# Fitting a minibinder to a carrier domain

The binder covers a largely helical surface on a carrier domain-containing protein from Pseudomonadota, where hydrophobic side chains lie among serines, threonines and acidic residues.

Target sequence: MTKDRALEIVLAALASANEELDASEQVTVAPDTQLFGADAQINSLTLVSLIVDVEQAVDDETGQSISLTDEATMNRDPSPFRNADTLSDYIVELSNARG

Starting 70-residue minibinder: SSLAEEIMDHIRSAKREGKLTEPAAELFVIYLELGERVDDDAVREALEEVAAGEVTAETLRRMRRLLRRR

In silico complex, binder last:
Amino acid sequence: MTKDRALEIVLAALASANEELDASEQVTVAPDTQLFGADAQINSLTLVSLIVDVEQAVDDETGQSISLTDEATMNRDPSPFRNADTLSDYIVELSNARG
Amino acid sequence: SSLAEEIMDHIRSAKREGKLTEPAAELFVIYLELGERVDDDAVREALEEVAAGEVTAETLRRMRRLLRRR
Repeated sequence: MTKDRALEIVLAALASANEELDASEQVTVAPDTQLFGADAQINSLTLVSLIVDVEQAVDDETGQSISLTDEATMNRDPSPFRNADTLSDYIVELSNARG
Repeated sequence: SSLAEEIMDHIRSAKREGKLTEPAAELFVIYLELGERVDDDAVREALEEVAAGEVTAETLRRMRRLLRRR
């Protein structure tokens, strides 16, 4: 999977999440949108739903099951969940590792 | 690793069924913030309560207080 495609998947999932939110709760859909941590722009329910949706989209496109929440992910610094850009980098890493 | 897998399996299943709740999502995000460095029986027990569908607002308040101490 390419970086451009992984980022497109994450941004599409974020855009879909916005469609389910009230206008006052919607976030900018951009590579630097903060997803997790002190500067997070989305709430916990949205983040968890996004993780599930992204995992499903990667599986649908590549046939590869990846887990964004496995133990190796939890120990990474900086966190892959920091923003959409870092998450897409991690998706590429996981996708290439599995072949 | 098995605890994280159990929680995500419940979250995936709950989302598919339209039953994902804000308390369950918040507890998982607290787990993400604490990381695997916290081997606290209280944290593990709270996460097992999510798996059993027993999480309360009091449970979440207790866990957020632990997070602030980190």

Every structure and binding verdict here comes from computation, not experiment. Each trial modifies the baseline, the best design so far. Substitutions always refer to binder residues.

## Trial 1: E26Y+Y31F+E36I

What does E26Y+Y31F+E36I do in helix 2 and the following loop?

Result: It is predicted to weaken binding and is dropped. In the baseline, binder Y31 rests against target M74, while E26 and E36 graze target S44 and N75, respectively. All three replacements are less polar, but the variant cannot be placed reliably, leaving the cause unclear.

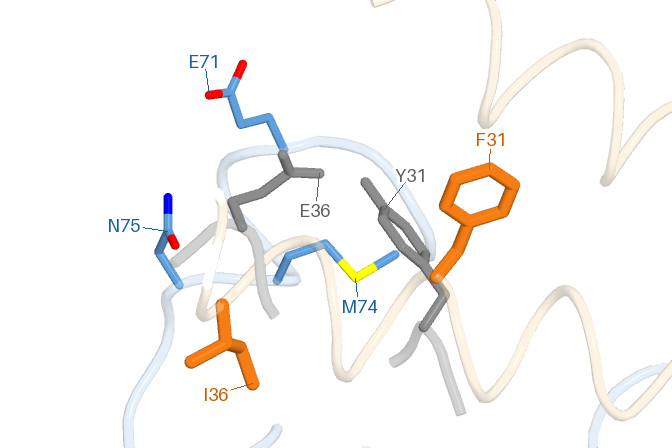
E36I and Y31F are overlaid on the earlier pose, with old side chains gray, new ones orange, and target E71, M74 and N75 blue. Here and below, any dashes link polar atoms that lie close in one sampled model; the description keeps to bonds found in a majority of the models.

## Trial 2: A4L+A25L+E33L

How does A4L+A25L+E33L fare across the first two helices?

Result: Predicted binding is greatly reduced, so the baseline stays. Binder A4 originally skims target T69, A25 nestles against target S44, L45 and V48, and E33 meets target F36. No dependable pose emerges. Leucine may crowd position 25, though that substitution is not tested alone.

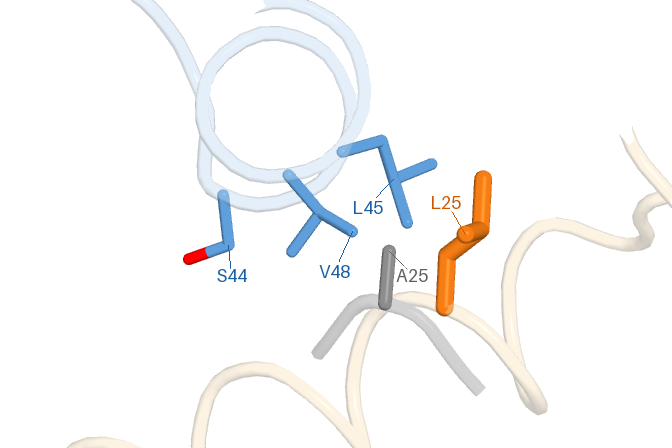
A25L is shown with target S44, L45 and V48.

## Trial 3: M8H+K15Y+L32V

What follows from M8H+K15Y+L32V in the same helices?

Result: It is far inferior by the score and is discarded. In the baseline, M8 touches target T69, K15 forms a salt bridge with target D53, and L32 lies against target F36, M74 and F81. Tyrosine removes a positive charge and valine shortens a hydrophobic side chain. Either could hurt, as could the polar histidine, but the new pose is uncertain.

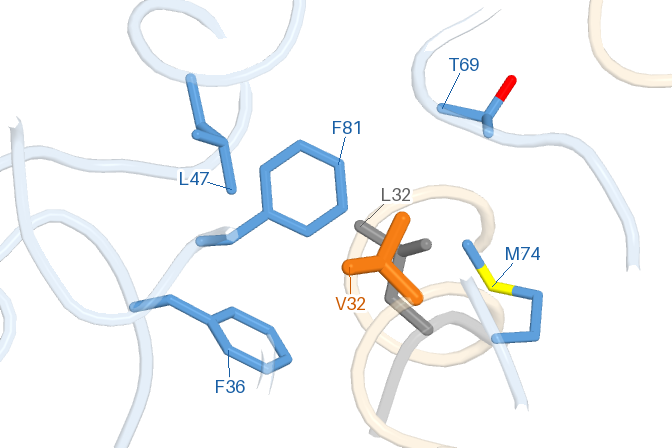
L32V appears with target F36, L47, T69, M74 and F81.

## Trial 4: E26Q

What happens when E26Q removes a charge from helix 2?

Result: It is predicted to strengthen binding and joins the baseline. Both side chains only brush target S44. Elsewhere, binder R12 gains a hydrogen bond to target T69, and binder F28 reaches target M74. A neutral amide may suit this acidic target better than a carboxylate with no partner.

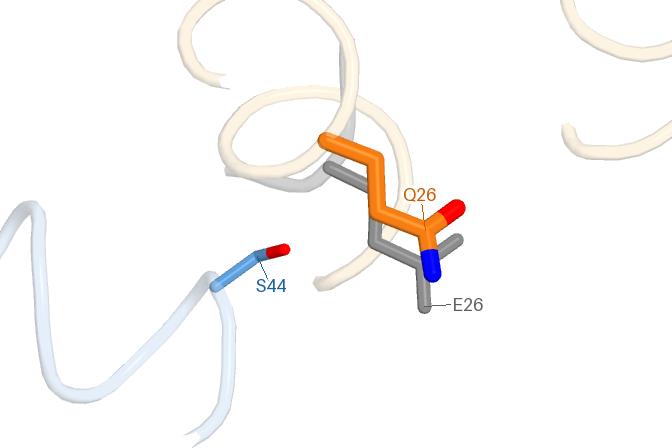
E26Q is shown beside target S44.

## Trial 5: M8F

How does helix 1 respond to M8F?

Result: M8F is predicted to boost binding greatly and is kept. Methionine lies against target T69, whereas phenylalanine also engages target V48, I51 and V52. Its broad, rigid ring probably covers this hydrophobic patch more completely. Binder E5 also gains contact with target D70.

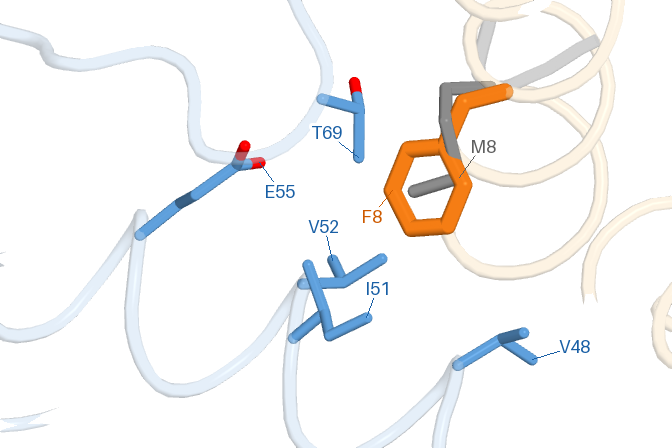
M8F appears with target V48, I51, V52, E55 and T69.

## Trial 6: Q26E

What if Q26E restores the glutamate in helix 2?

Result: Predicted binding is reduced, so glutamine stays. Contact with target S44 remains marginal, and binder E5 loses its contact with target D70. This again suggests a cost for an unpartnered charge at position 26.

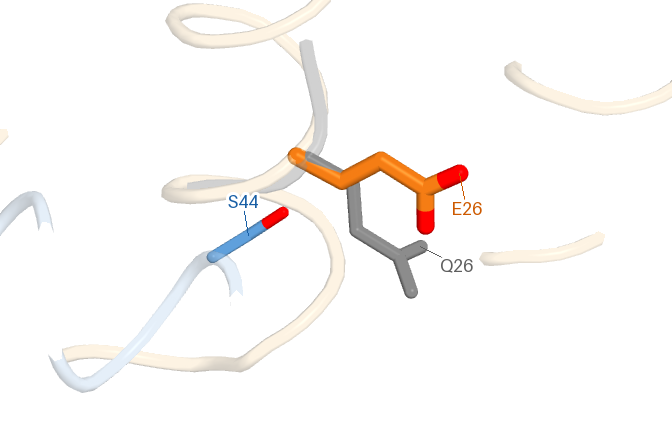
Q26E is shown beside target S44.

## Trial 7: R37D

Does reversing a loop charge with R37D matter?

Result: It is predicted to diminish binding and is dropped. Neither arginine nor aspartate touches the target consistently, so the contacts do not explain the loss.

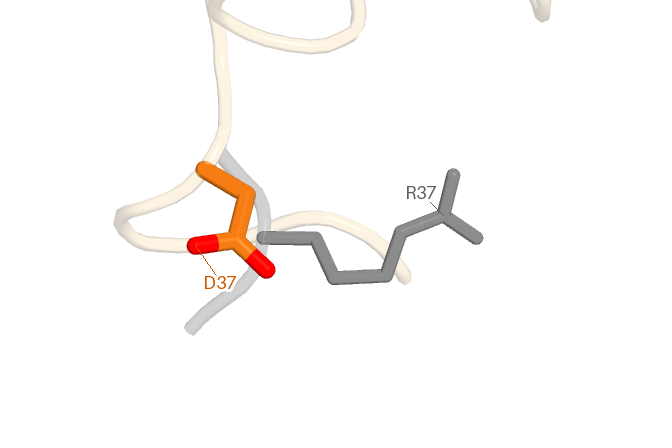
R37D is shown with no target residue close enough to draw.

## Trial 8: A4L

How does A4L behave alone in helix 1?

Result: It is predicted to be highly damaging and is not kept. Leucine presses against target T69 and M74, which alanine only grazes. Despite some added packing elsewhere, binder R12 loses its hydrogen bond to target T69, and binder E5 and Y31 lose contact with target D70 and M74, respectively. In this baseline, the added bulk may unsettle neighbouring interactions.

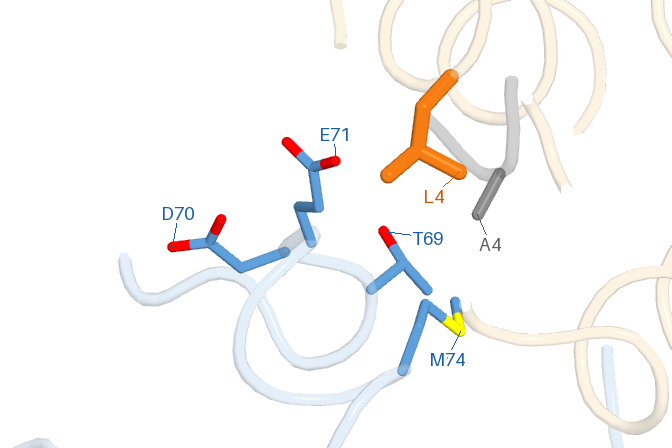
A4L appears with target T69, D70, E71 and M74.

## Trial 9: L20F

What does L20F do in the loop between helices 1 and 2?

Result: It is predicted to weaken binding sharply, so leucine stays. Leucine contacts target L45, and phenylalanine adds target V48. Binder K15 gains a hydrogen bond to target S49, but binder A25 loses its packing against target S44. The ring may be too bulky for this corner.

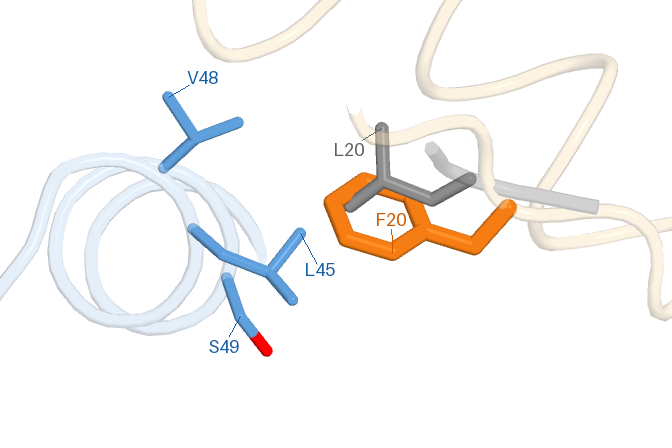
L20F is shown with target L45, V48 and S49.

## Trial 10: A4L+A25G+M63N

What comes of A4L+A25G+M63N in helices 1, 2 and 4?

Result: The combination is predicted to be advantageous and becomes the baseline. Binder L4 again meets target T69 and M74, while G25 only skims target S44, L45 and V48, where alanine packed. Position 63 has no lasting target contact before or after. Binder E5 trades its contact with target D70 for hydrogen bonds to target S67 and T69, and binder K15 bonds to target S49.

Shrinking position 25 may let the binder settle so that L4 fits, but no single substitution can take the credit.

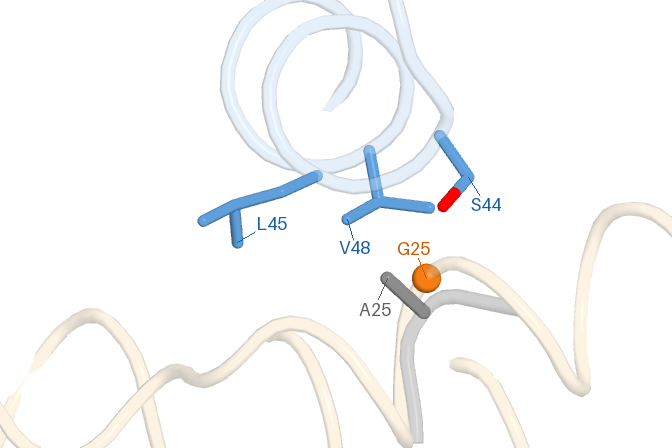
A25G appears with target S44, L45 and V48.

## Trial 11: L20F

How does L20F fare on this baseline?

Result: It is far inferior by the score and is dropped again. Binder L20 now fits against target L45, V48 and S49, while the phenylalanine variant has no reliable pose. Both trials suggest that this site prefers leucine's smaller, more flexible shape.

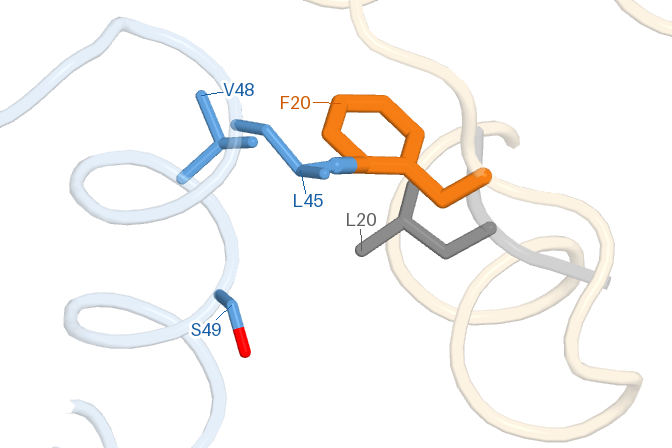
L20F is drawn with target L45, V48 and S49.

## Trial 12: Q26E

What does Q26E do next to G25?

Result: Predicted binding is essentially unchanged, and glutamine stays. Both residues make a backbone hydrogen bond with target S44, and glutamate adds another hydrogen bond there. Binder E5 loses its bonds to target S67 and T69 and sits near the like-charged target D70. The added bond may offset these costs and the charge penalty suggested earlier.

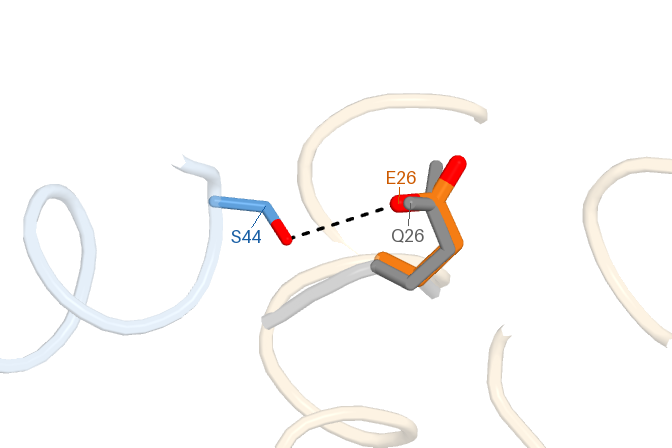
Q26E is drawn with target S44.

## Trial 13: R37D+E48A

What if the loop substitution R37D accompanies E48A in helix 3?

Result: The pair is predicted to be tolerated, without a gain, so the baseline stands. Neither position contacts the target steadily, before or after. The contacts do not reveal why R37D costs something in trial 7 while this pair does not.

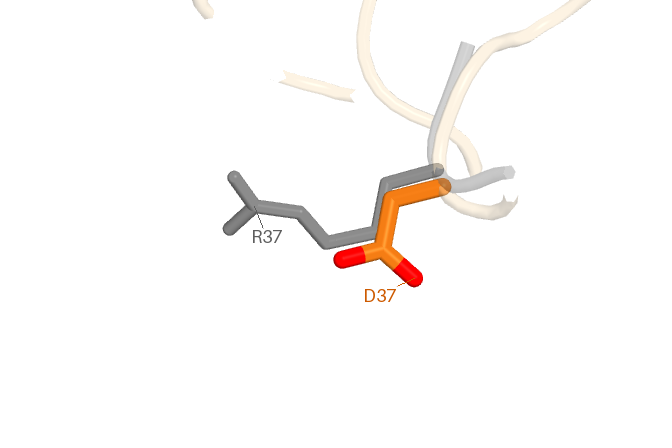
R37D appears with no target residue within drawing range.

## Trial 14: P23A+R37D+E54R

How does P23A+R37D+E54R play out in helix 2 and two loops?

Result: Predicted binding is about the same, and the baseline is retained. None of the old or new residues holds a target contact. Binder E5 loses its hydrogen bonds to target S67 and T69, which suggests that those bonds are not decisive alone.

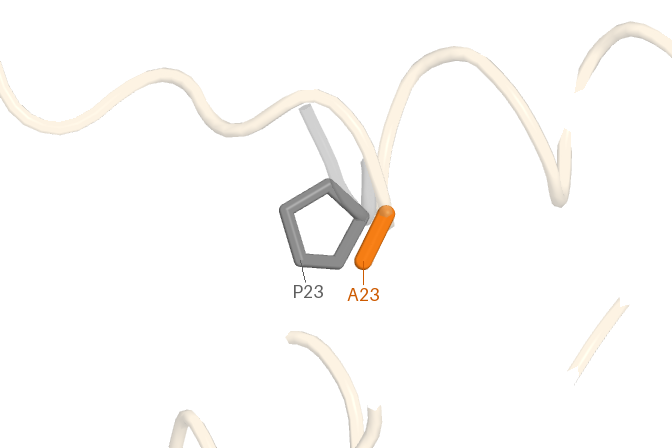
P23A is shown with no target residue near enough to draw.

## Trial 15: V29H

What is the effect of V29H in helix 2?

Result: It is predicted to diminish binding, so valine stays. Valine contacts target S44, and histidine also reaches target F36, while binder E5 loses its bonds to target S67 and T69. A larger, polar ring may fit poorly beside this hydrophobic surface.

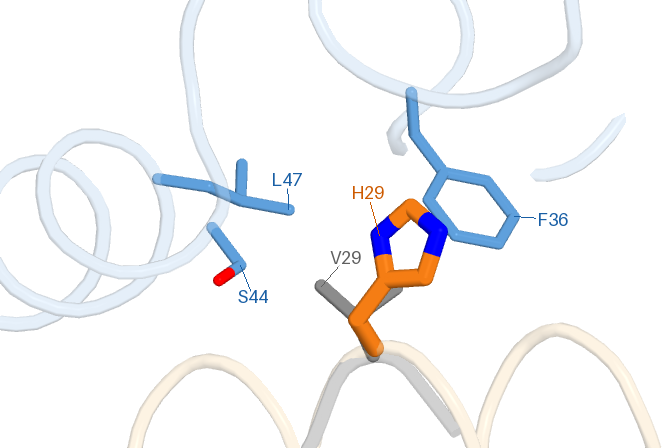
V29H appears with target F36, S44 and L47.

## Trial 16: E22D+V29L+E36D

What does E22D+V29L+E36D do along helix 2 and the next loop?

Result: Predicted binding is greatly reduced, and the set is discarded. Binder L29 extends beyond target S44 to F36, L47 and V48, while both shortened acids remain marginal contacts. The pose shifts, and binder L4 loses target T69 and M74. Extra bulk at position 29 may push the binder out of place, consistent with V29H, though the acids could contribute.

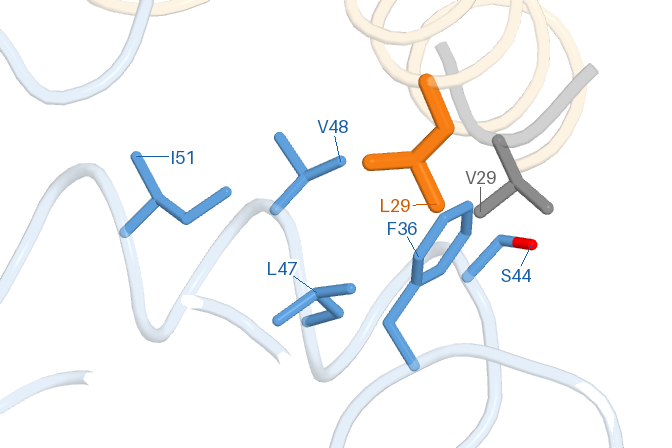
V29L is shown with target F36, S44, L47, V48 and I51.

## Trial 17: S2G+V38A

What happens when S2G+V38A trims two loop residues?

Result: Predicted binding is improved, and both are kept. Unlike serine, G2 lightly touches target E71, and binder L3 gains a backbone hydrogen bond to that residue. Position 38 makes no steady target contact either way. Glycine's flexibility may permit the new bond, but its effect is not isolated.

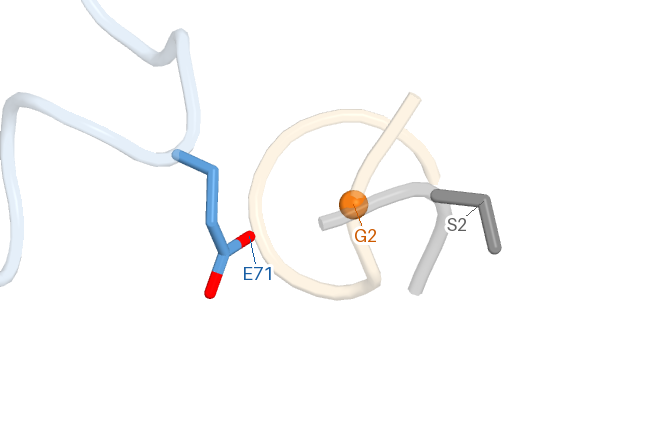
S2G appears beside target E71.

## Trial 18: F8N+E33I

How does F8N+E33I fare in helices 1 and 2?

Result: It is predicted to be severely damaging and is dropped. In the baseline, F8 covers target V48, I51, V52 and T69, and E33 rests on target F36. The variant cannot be positioned with confidence. Replacing the ring with a small amide probably sacrifices hydrophobic packing, although E33I may share the blame.

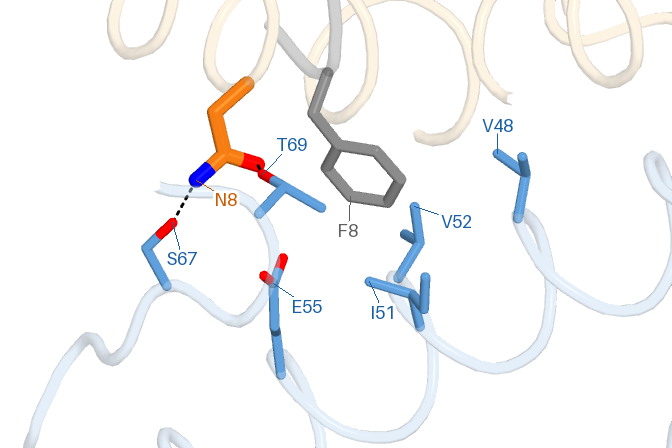
F8N is shown with target V48, I51, V52, E55, S67 and T69.

## The resulting design

The best design, from trial 17, carries S2G+A4L+M8F+A25G+E26Q+V38A+M63N. It is far superior to the start by the score, and its interface is predicted with confidence.

Final sequence: SGLLEEIFDHIRSAKREGKLTEPAGQLFVIYLELGERADDDAVREALEEVAAGEVTAETLRRNRRLLRRR

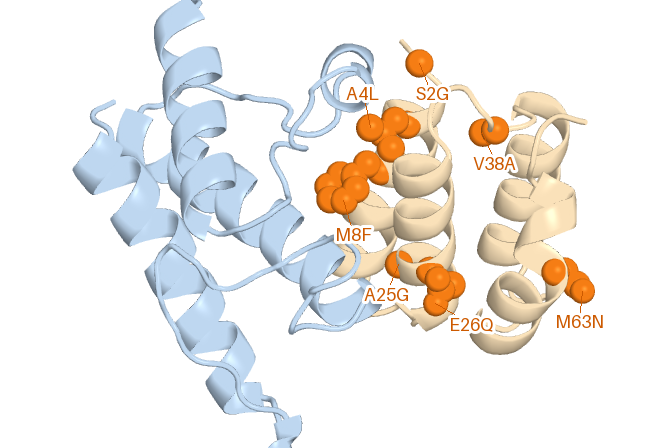
The final complex shows the target in pale blue and the binder in pale orange, with side chains that differ from the start as orange spheres.

## What does this target want from a binder?

The predictions favor a hydrophobic centre with an aromatic ring at binder position 8, covering target V48, I51, V52 and T69. Binder I11, L20 and F28 also surround target V48. Binder L32 covers target F36 and F81, while binder L4 and Y31 meet target M74.

Around this centre, the favored model pairs positive binder residues R12 and K15 with target E55 and D53. Binder E5 and R12 hydrogen-bond to target S67 and T69, and backbone bonds link binder L3 and Q26 to target E71 and S44, respectively. At position 26, glutamine is predicted to match or beat glutamate.

The predictions also favor restraint in size: leucine at 20, a tiny residue at 25 and valine at 29. Leucine at 4 is favored only in the company of A25G+M63N. They disfavor phenylalanine at 20, larger residues at 29 and probably polar residues at 8. A side chain that reaches more of the target can still lower predicted binding when contacts elsewhere are lost.